Changing a nanobody against a Lysobacter GFA family protein

The target is a GFA family protein from Lysobacter enzymogenes: MRTSLARNDVTESAIRGTCHCGTVEIVLATFPSTITECNCSLCRRYGVLWAYVEADQVLELPDPGLTDAYAWNGQNVDFLRCRDCGCITHWVPRKKGRTSRGINARIFDPELVAQSKRIFRDGANK

The starting binder is a nanobody, numbered sequentially along its chain: QVQLQESGGGLVQAGSSLRLACAATGSLFSDYVMGWYRQAPGKQRGMVAIINIFGRAHYADSVKGRFTISRDNAKNTVYLQMNSLKPEDTATYYCHARFHPPDSLSSVYYDYWGQGTQVTVSS

Predicted structure:
């Protein structure tokens, strides 16, 4: 539960990422030390780098009214994008009880992305 | 450095309209994503509407078609027109401003909240 305060009321260690138009914001407690490049058919077309986090690391996710979802083959997750500018922002699991999230690392400061180790995931070859 | 002051709340009957206003102090108002959030007792604060730096508005599903957010950058003011009010709209309404300059390369983010204005809708 976040209380309303003047500037400096948010934890200064919190890491904020936004889509290009500012409509969608995602707030993380910390930025992951690793980010994943996946070559599966969807991920390569998105051009996204995934920061995989657990739900307790995510301080704020956008209201569902701010995003559109895409789910494809397997339908294990909803891939979310800003309803206005179209930026891919994150995925959330469709199955109840799953706490993992994928966050598009590229919505954050590029210097944070550059400091993280890049891991390659061969999603194209199951 | 930004202060937000809401006005326009009150007690109204279901089906009525209200218009909330939020006046902001400080510079660079046009670089802020502005929004209205609401919180009923015992509930979490939730998004009602936002309007981005390009003037495009977005709404929670529960208020679409009834509420309209708008901004007047010359007056440093954001508005929420609330039509067809329902008892479920009863809440404290908070103005929110989040800095989002269009050319920023960094993740320097500041946000500010107003003190809130009460809207009570009787059946």
């Amino acid at each position: 539960m976040r209380t309303s305060l003047a500037r400096n009321d948010v934890t200064e260690s919190a890491i904020r990422g936004t889509c290009h138009c500012g409509t969608v914001e995602i707030v993380l407690a910390t930025f992951p030390s690793t980010i994943t490049e996946c070559n599966c058919s969807l991920c390569r077309r998105y051009g996204v780098l995934w920061a995989y986090v657990e739900a307790d690391q995510v301080l704020e996710l956008p209201d569902p009214g701010l995003t559109d979802a895409y789910a494809w083959n397997g339908q294990n997750v909803d891939f979310l994008r800003c309803r206005d500018c179209g930026c891919i922002t994150h995925w959330v699991p469709r199955k109840k009880g799953r706490t993992s999230r994928g966050i598009n690392a590229r919505i954050f400061d590029p210097e944070l992305v550059a400091q993280s180790k890049r891991i390659f995931r061969d999603g194209a070859n199951k | 450095q930004v202060q937000l002051q809401e006005s326009g709340g009150g007690l109204v009957q279901a089906g009525s309209s209200l218009r909330l206003a939020c006046a902001a102090t400080g510079s660079l108002f046009s670089d802020y994503v502005m929004g209205w959030y609401r919180q009923a007792p015992g509930k979490q604060r939730g998004m009602v509407a936002i309007i981005n730096i390009f003037g495009r508005a977005h709404y929670a599903d529960s208020v679409k078609g009834r509420f309209t957010i708008s901004r007047d950058n010359a007056k440093n003011t954001v508005y929420l027109q609330m039509n067809s009010l329902k008892p479920e709209d009863t809440a404290t309404y908070y103005c929110h401003a989040r800095f989002h300059p269009p050319d920023s390369l960094s993740s320097v983010y500041y946000d500010y909240w107003g003190q809130g204005t009460q809207v009570t809708v009787s059946s």

No experiment stands behind these structures or binding outcomes; all are computed predictions.

With N52G/R98Y/Y109R in place, predicted binding is far weaker than for the starting design, our reference. In that design, Asn52 of the binder's CDR2 loop hydrogen-bonds to target Thr23 and Asp84. In CDR3, Arg98 forms a salt bridge with target Glu25 and a hydrogen bond to the Gly22 backbone, while Tyr109 rests against target Arg16. The mutant removes an amide and a charge pair and puts a positive charge near another, but the model cannot place it reliably, and no single change can be blamed.

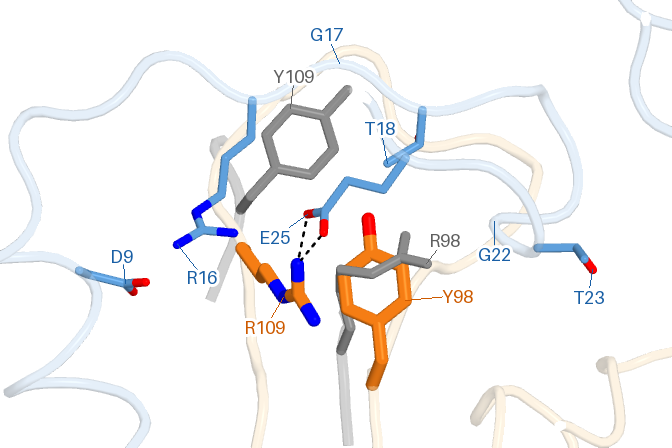
Y109R and R98Y near target Arg16, Gly22 and Glu25, with old side chains gray, new ones orange and target residues blue. Each close-up shows one of several predicted models, with close polar atoms joined by dashes; the discussion ignores those that don't recur across predictions.

The model suggests that D111A leaves affinity lower than before. Binder Asp111, in CDR3, forms a salt bridge with target Arg16, whereas alanine only grazes target Arg7 and Asp9. The binder shifts and finds new hydrogen bonds to target Thr18, Asp9 and the Thr23 backbone, which apparently do not repay the lost charge pair.

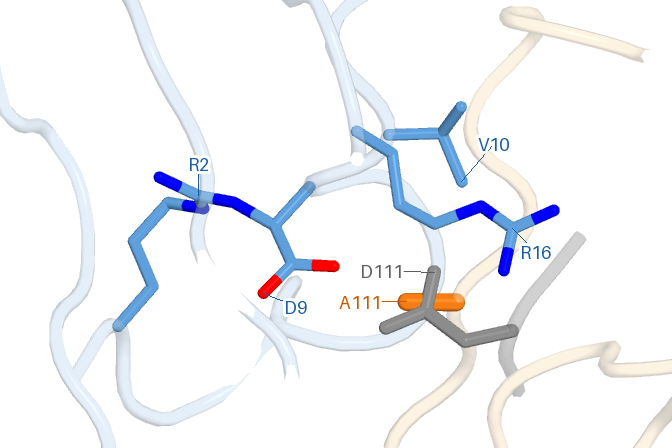
D111A with target Asp9 and Arg16.

Here Y109F keeps predicted binding about steady. Phenylalanine lies against target Arg16 just as tyrosine does, which suggests that the ring supplies this contact and the hydroxyl adds little. The reference stays as it is.

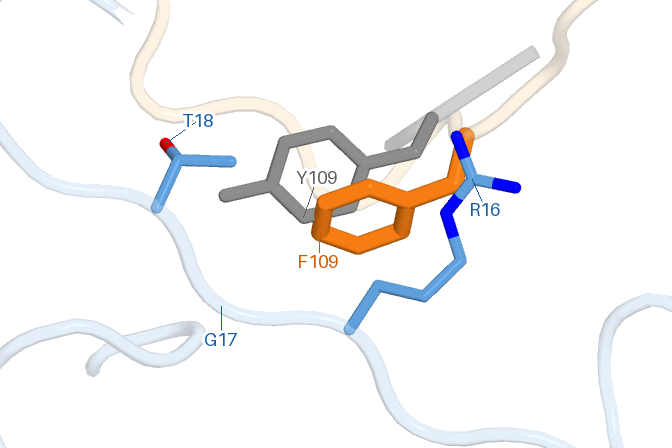
Y109F with target Arg16, Gly17 and Thr18.

What is modeled next is N52H/Y109E, and it appears to impair binding severely. Histidine puts a bulkier ring where binder Asn52 bonds to target Thr23 and Asp84. Glutamate could in principle pair with target Arg16, but it gives up the aromatic face that lies there. No dependable pose emerges to separate the two effects.

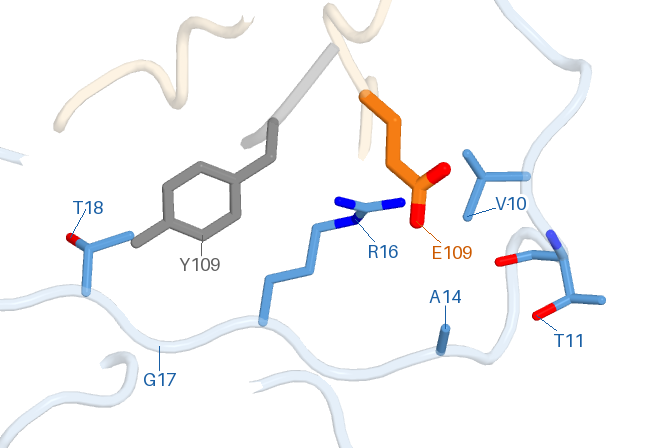
Y109E, overlaid on the reference pose, with target Arg16, Gly17 and Thr18.

With D111N in place, predicted binding is weaker than for the reference. Asparagine keeps nearly the shape of aspartate and still touches target Arg16, but it cannot form the salt bridge. The pose moves, and binder Tyr109 gains a hydrogen bond to target Glu25. Taken with the alanine mutant, this points to the negative charge as what matters at 111.

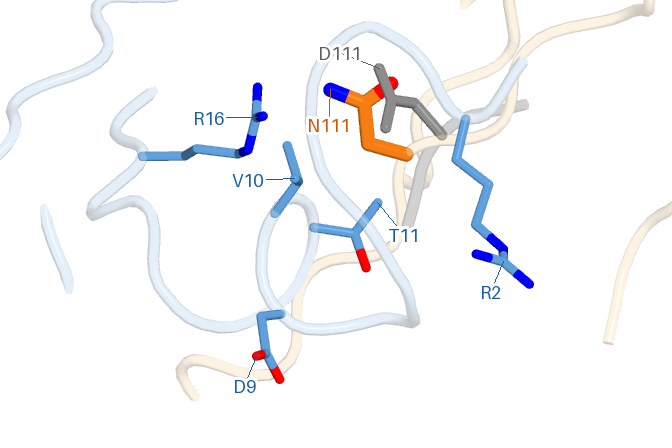
D111N with target Asp9 and Arg16.

The model suggests that Y110F leaves affinity roughly where it was. Tyr110, in the binder's CDR3, leans on target Arg7, while phenylalanine makes no lasting contact. That contact therefore seems dispensable, and the reference is unchanged.

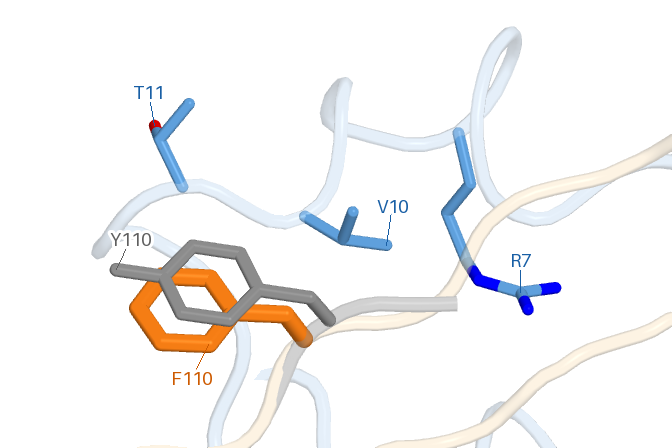
Y110F with target Arg7.

Here L105T/V108A/D111T, all in CDR3, lowers predicted binding. Binder position 105 only skims the target near Pro110 with either side chain, and 108 has no stable contact before or after. Thr111 trades the salt bridge with target Arg16 for a backbone hydrogen bond to target Asp9 as the pose shifts. The lost charge is the likeliest cause, given the two single changes at 111.

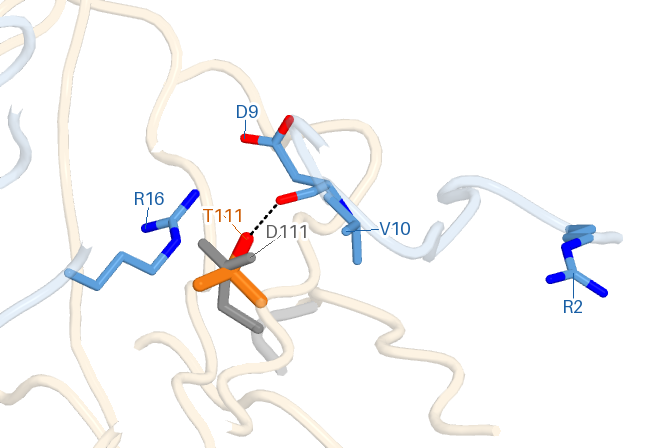
D111T with target Asp9 and Arg16.

The next mutant modeled is N52E/S107T, and it appears to impair binding greatly, leaving no trustworthy pose. Binder Ser107, in CDR3, only brushes target Asp109 in the reference. Glutamate at 52 cannot donate hydrogen bonds as asparagine does, and it would bring a negative charge close to target Asp84. That makes it the stronger suspect, although the two changes are not separated.

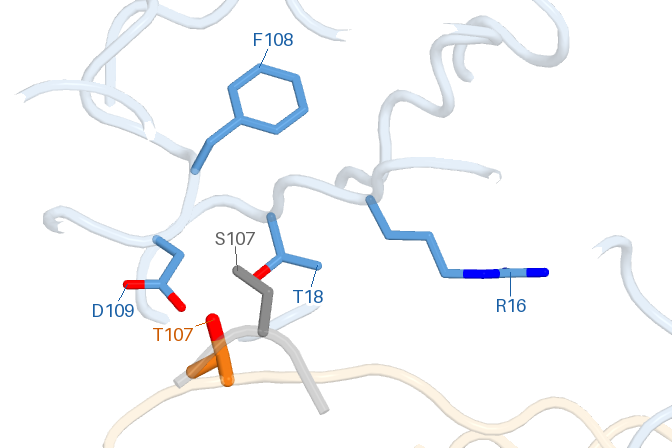
S107T, overlaid on the reference pose, with target Phe108 and Asp109.

With P101D/S107I in place, predicted binding is stronger than for the reference. Binder position 101, in CDR3, holds no steady contact as proline or aspartate. Isoleucine at 107 packs against target Asp109, which serine hardly reaches, and binder Pro102 now settles against target His20. The larger nonpolar side chain may fill space at 107, but removing a proline could also reshape the loop, so the credit belongs to the pair. This mutant becomes the reference.

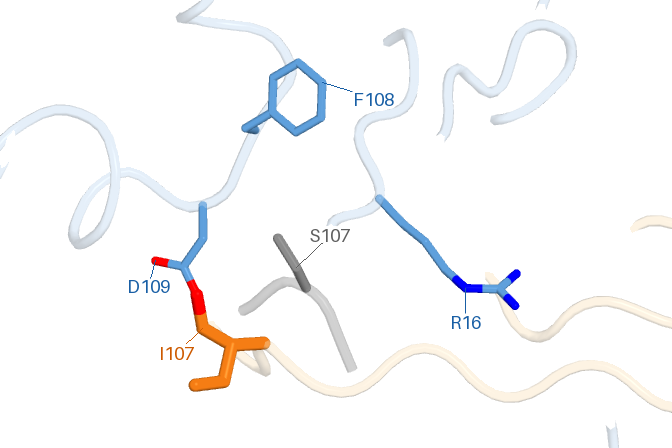
S107I with target Arg16, Phe108 and Asp109.

The model suggests that N52T leaves affinity far lower than before. Threonine still touches target Thr23 but loses the hydrogen bonds to both Thr23 and Asp84. The binder shifts, its His58 gaining a hydrogen bond to target Thr23 and its Tyr112 leaving target Arg7. This single change suggests that being polar is not enough at 52: the reach and geometry of the amide seem necessary. That fits the three earlier mutants lacking Asn52.

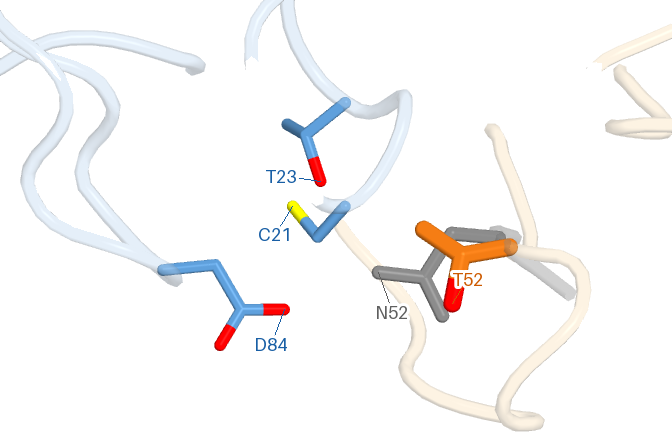
N52T with target Cys21, Thr23 and Asp84.

Here Y110L raises predicted binding. Leucine gives up the contact with target Arg7 and makes no steady one of its own, but the pose adjusts. Binder Pro102 gains a backbone hydrogen bond to target His20. Binder Ile107 exchanges its packing on target Asp109 for a backbone hydrogen bond to it and comes to rest on target Gly17, while binder Tyr112 leaves target Arg7. Phenylalanine also lost the contact at 110, without benefit, so the inference is that a smaller, nonaromatic side chain lets CDR3 seat better. Y110L joins the reference.

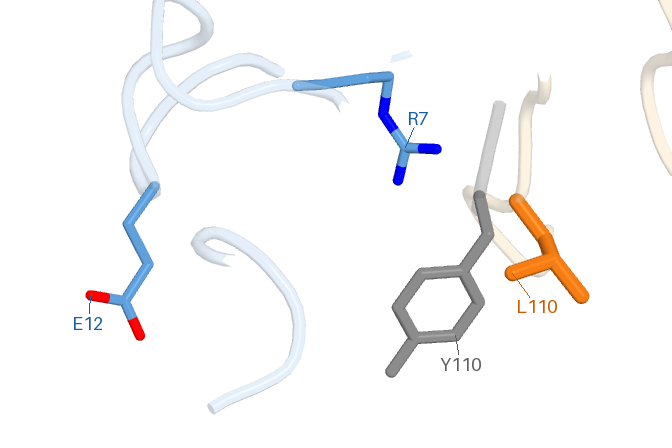
Y110L with target Arg7 and Glu12.

What is modeled in this case is V33Q, and it appears to impair binding sharply. Val33, in the binder's CDR1, packs against target Gly22, whose lack of a side chain allows a close approach. The longer, polar glutamine only grazes target Gly22 and Thr23. The backbone hydrogen bonds of binder Pro102 and Ile107 vanish too, as does the latter's contact with target Gly17, suggesting that a poor fit here unsettles CDR3.

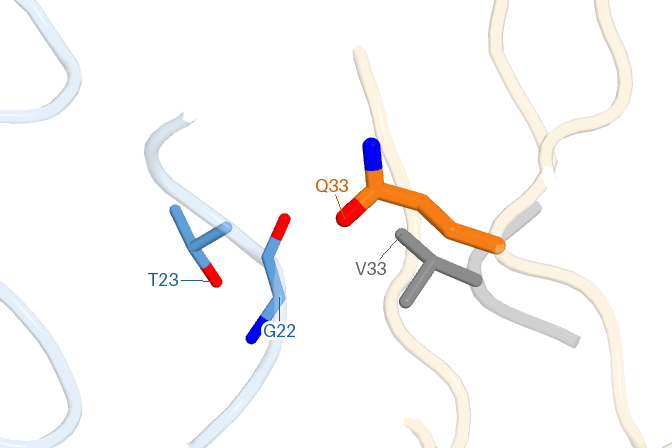
V33Q with target Gly22 and Thr23.

With D103G/L105T/Y112F in place, predicted binding is stronger than for the reference. Binder positions 103 and 112 have no steady target contact before or after, and 105 stays at the fringe of target Asp109 and Pro110. Elsewhere, binder Ile107 gains packing on target Phe108, while Pro102 loses its packing on target His20 but keeps the hydrogen bond. An effect on the shape of CDR3 is possible, but the contacts do not really explain the gain. All three changes enter the reference.

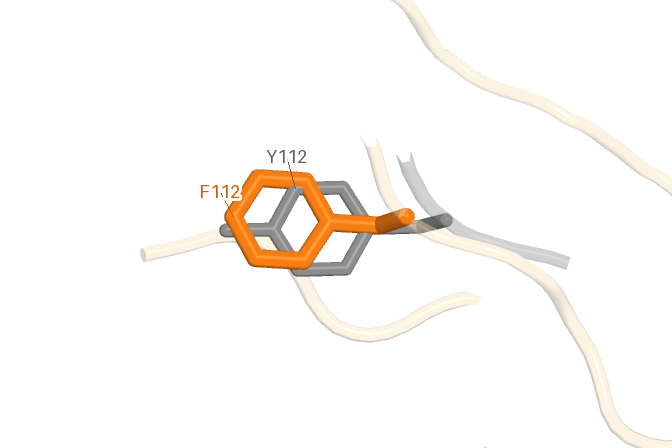
Y112F, with no target residue close enough to be drawn.

The model suggests that F54M/H100F/I107T leaves affinity much lower than before. Binder Phe54, in CDR2, packs on target Cys21, which methionine scarcely reaches. Binder His100, in CDR3, hydrogen-bonds to the backbone of target His20 and Gly22; phenylalanine packs in that area but lacks the ring nitrogens for such bonds. Thr107 loses isoleucine's contacts with target Gly17 and Phe108 and its backbone bond to Asp109. The pose shifts, further CDR3 contacts go, and the damage cannot be assigned to one change.

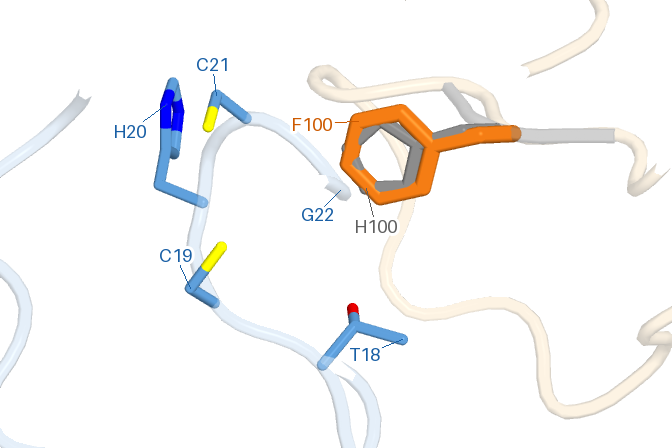
H100F with target His20, Cys21 and Gly22.

Here I50V/T105G/Y109I lowers predicted binding by a wide margin. In CDR2, the shorter Val50 keeps target Leu66 but loses Thr23, and Gly105 gives up an already faint contact. By now binder Tyr109 packs on target Ile15 and Arg16 and hydrogen-bonds to the Arg16 backbone; isoleucine touches Arg16 and Thr18 but lacks that bond. Binder Ile107 also loses its hold on target Gly17 and Asp109. Several small losses may add up, and the reference stays.

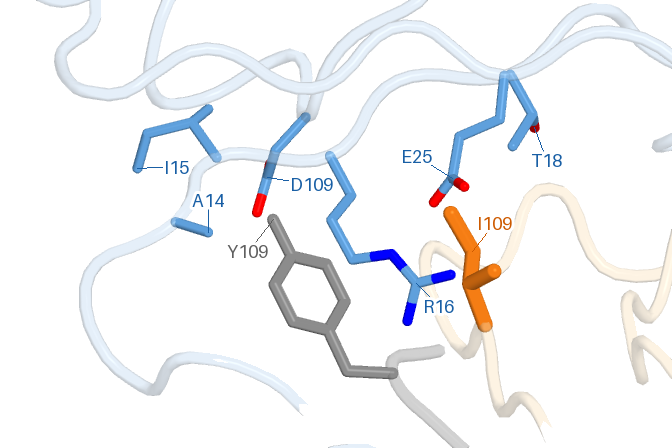
Y109I with target Ile15, Arg16 and Thr18.

The best design overall carries P101D/D103G/L105T/S107I/Y110L/Y112F, all in CDR3. It has a confidently modeled interface and is predicted to bind far better than the start.

Its sequence is: QVQLQESGGGLVQAGSSLRLACAATGSLFSDYVMGWYRQAPGKQRGMVAIINIFGRAHYADSVKGRFTISRDNAKNTVYLQMNSLKPEDTATYYCHARFHDPGSTSIVYLDFWGQGTQVTVSS

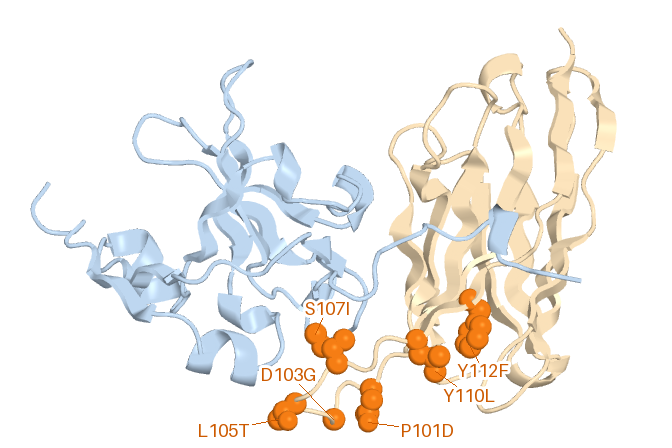
The whole final complex, with the target pale blue, the binder pale orange and side chains that differ from the start as orange spheres.

The predictions favor a binder that holds the target's loop from His20 to Thr23, together with Asp84 and the strand around Arg16. The clearest preferences, each backed by single changes, are asparagine at binder position 52 for target Thr23 and Asp84, compact nonpolar valine at 33 against target Gly22, and a negative charge at 111 for target Arg16.

They also favor keeping binder His100 bonded to the target backbone, Arg98 paired with target Glu25, Phe54 on target Cys21, Ile50 on target Thr23 and Leu66, and Ile107 against target Gly17 and Phe108, though these positions are only changed in combination. Binder Arg56 and His58 also engage target Asp84 but are untested. An aromatic ring suits binder position 109, and leucine does better than either ring tried at 110.

The changes to avoid, by these predictions, are replacing binder Asn52, neutralizing Asp111 and putting a long polar side chain at 33. The room for improvement appears to lie in CDR3 positions that start with few or dispensable contacts, where changes may help the loop seat while the existing anchors stay intact.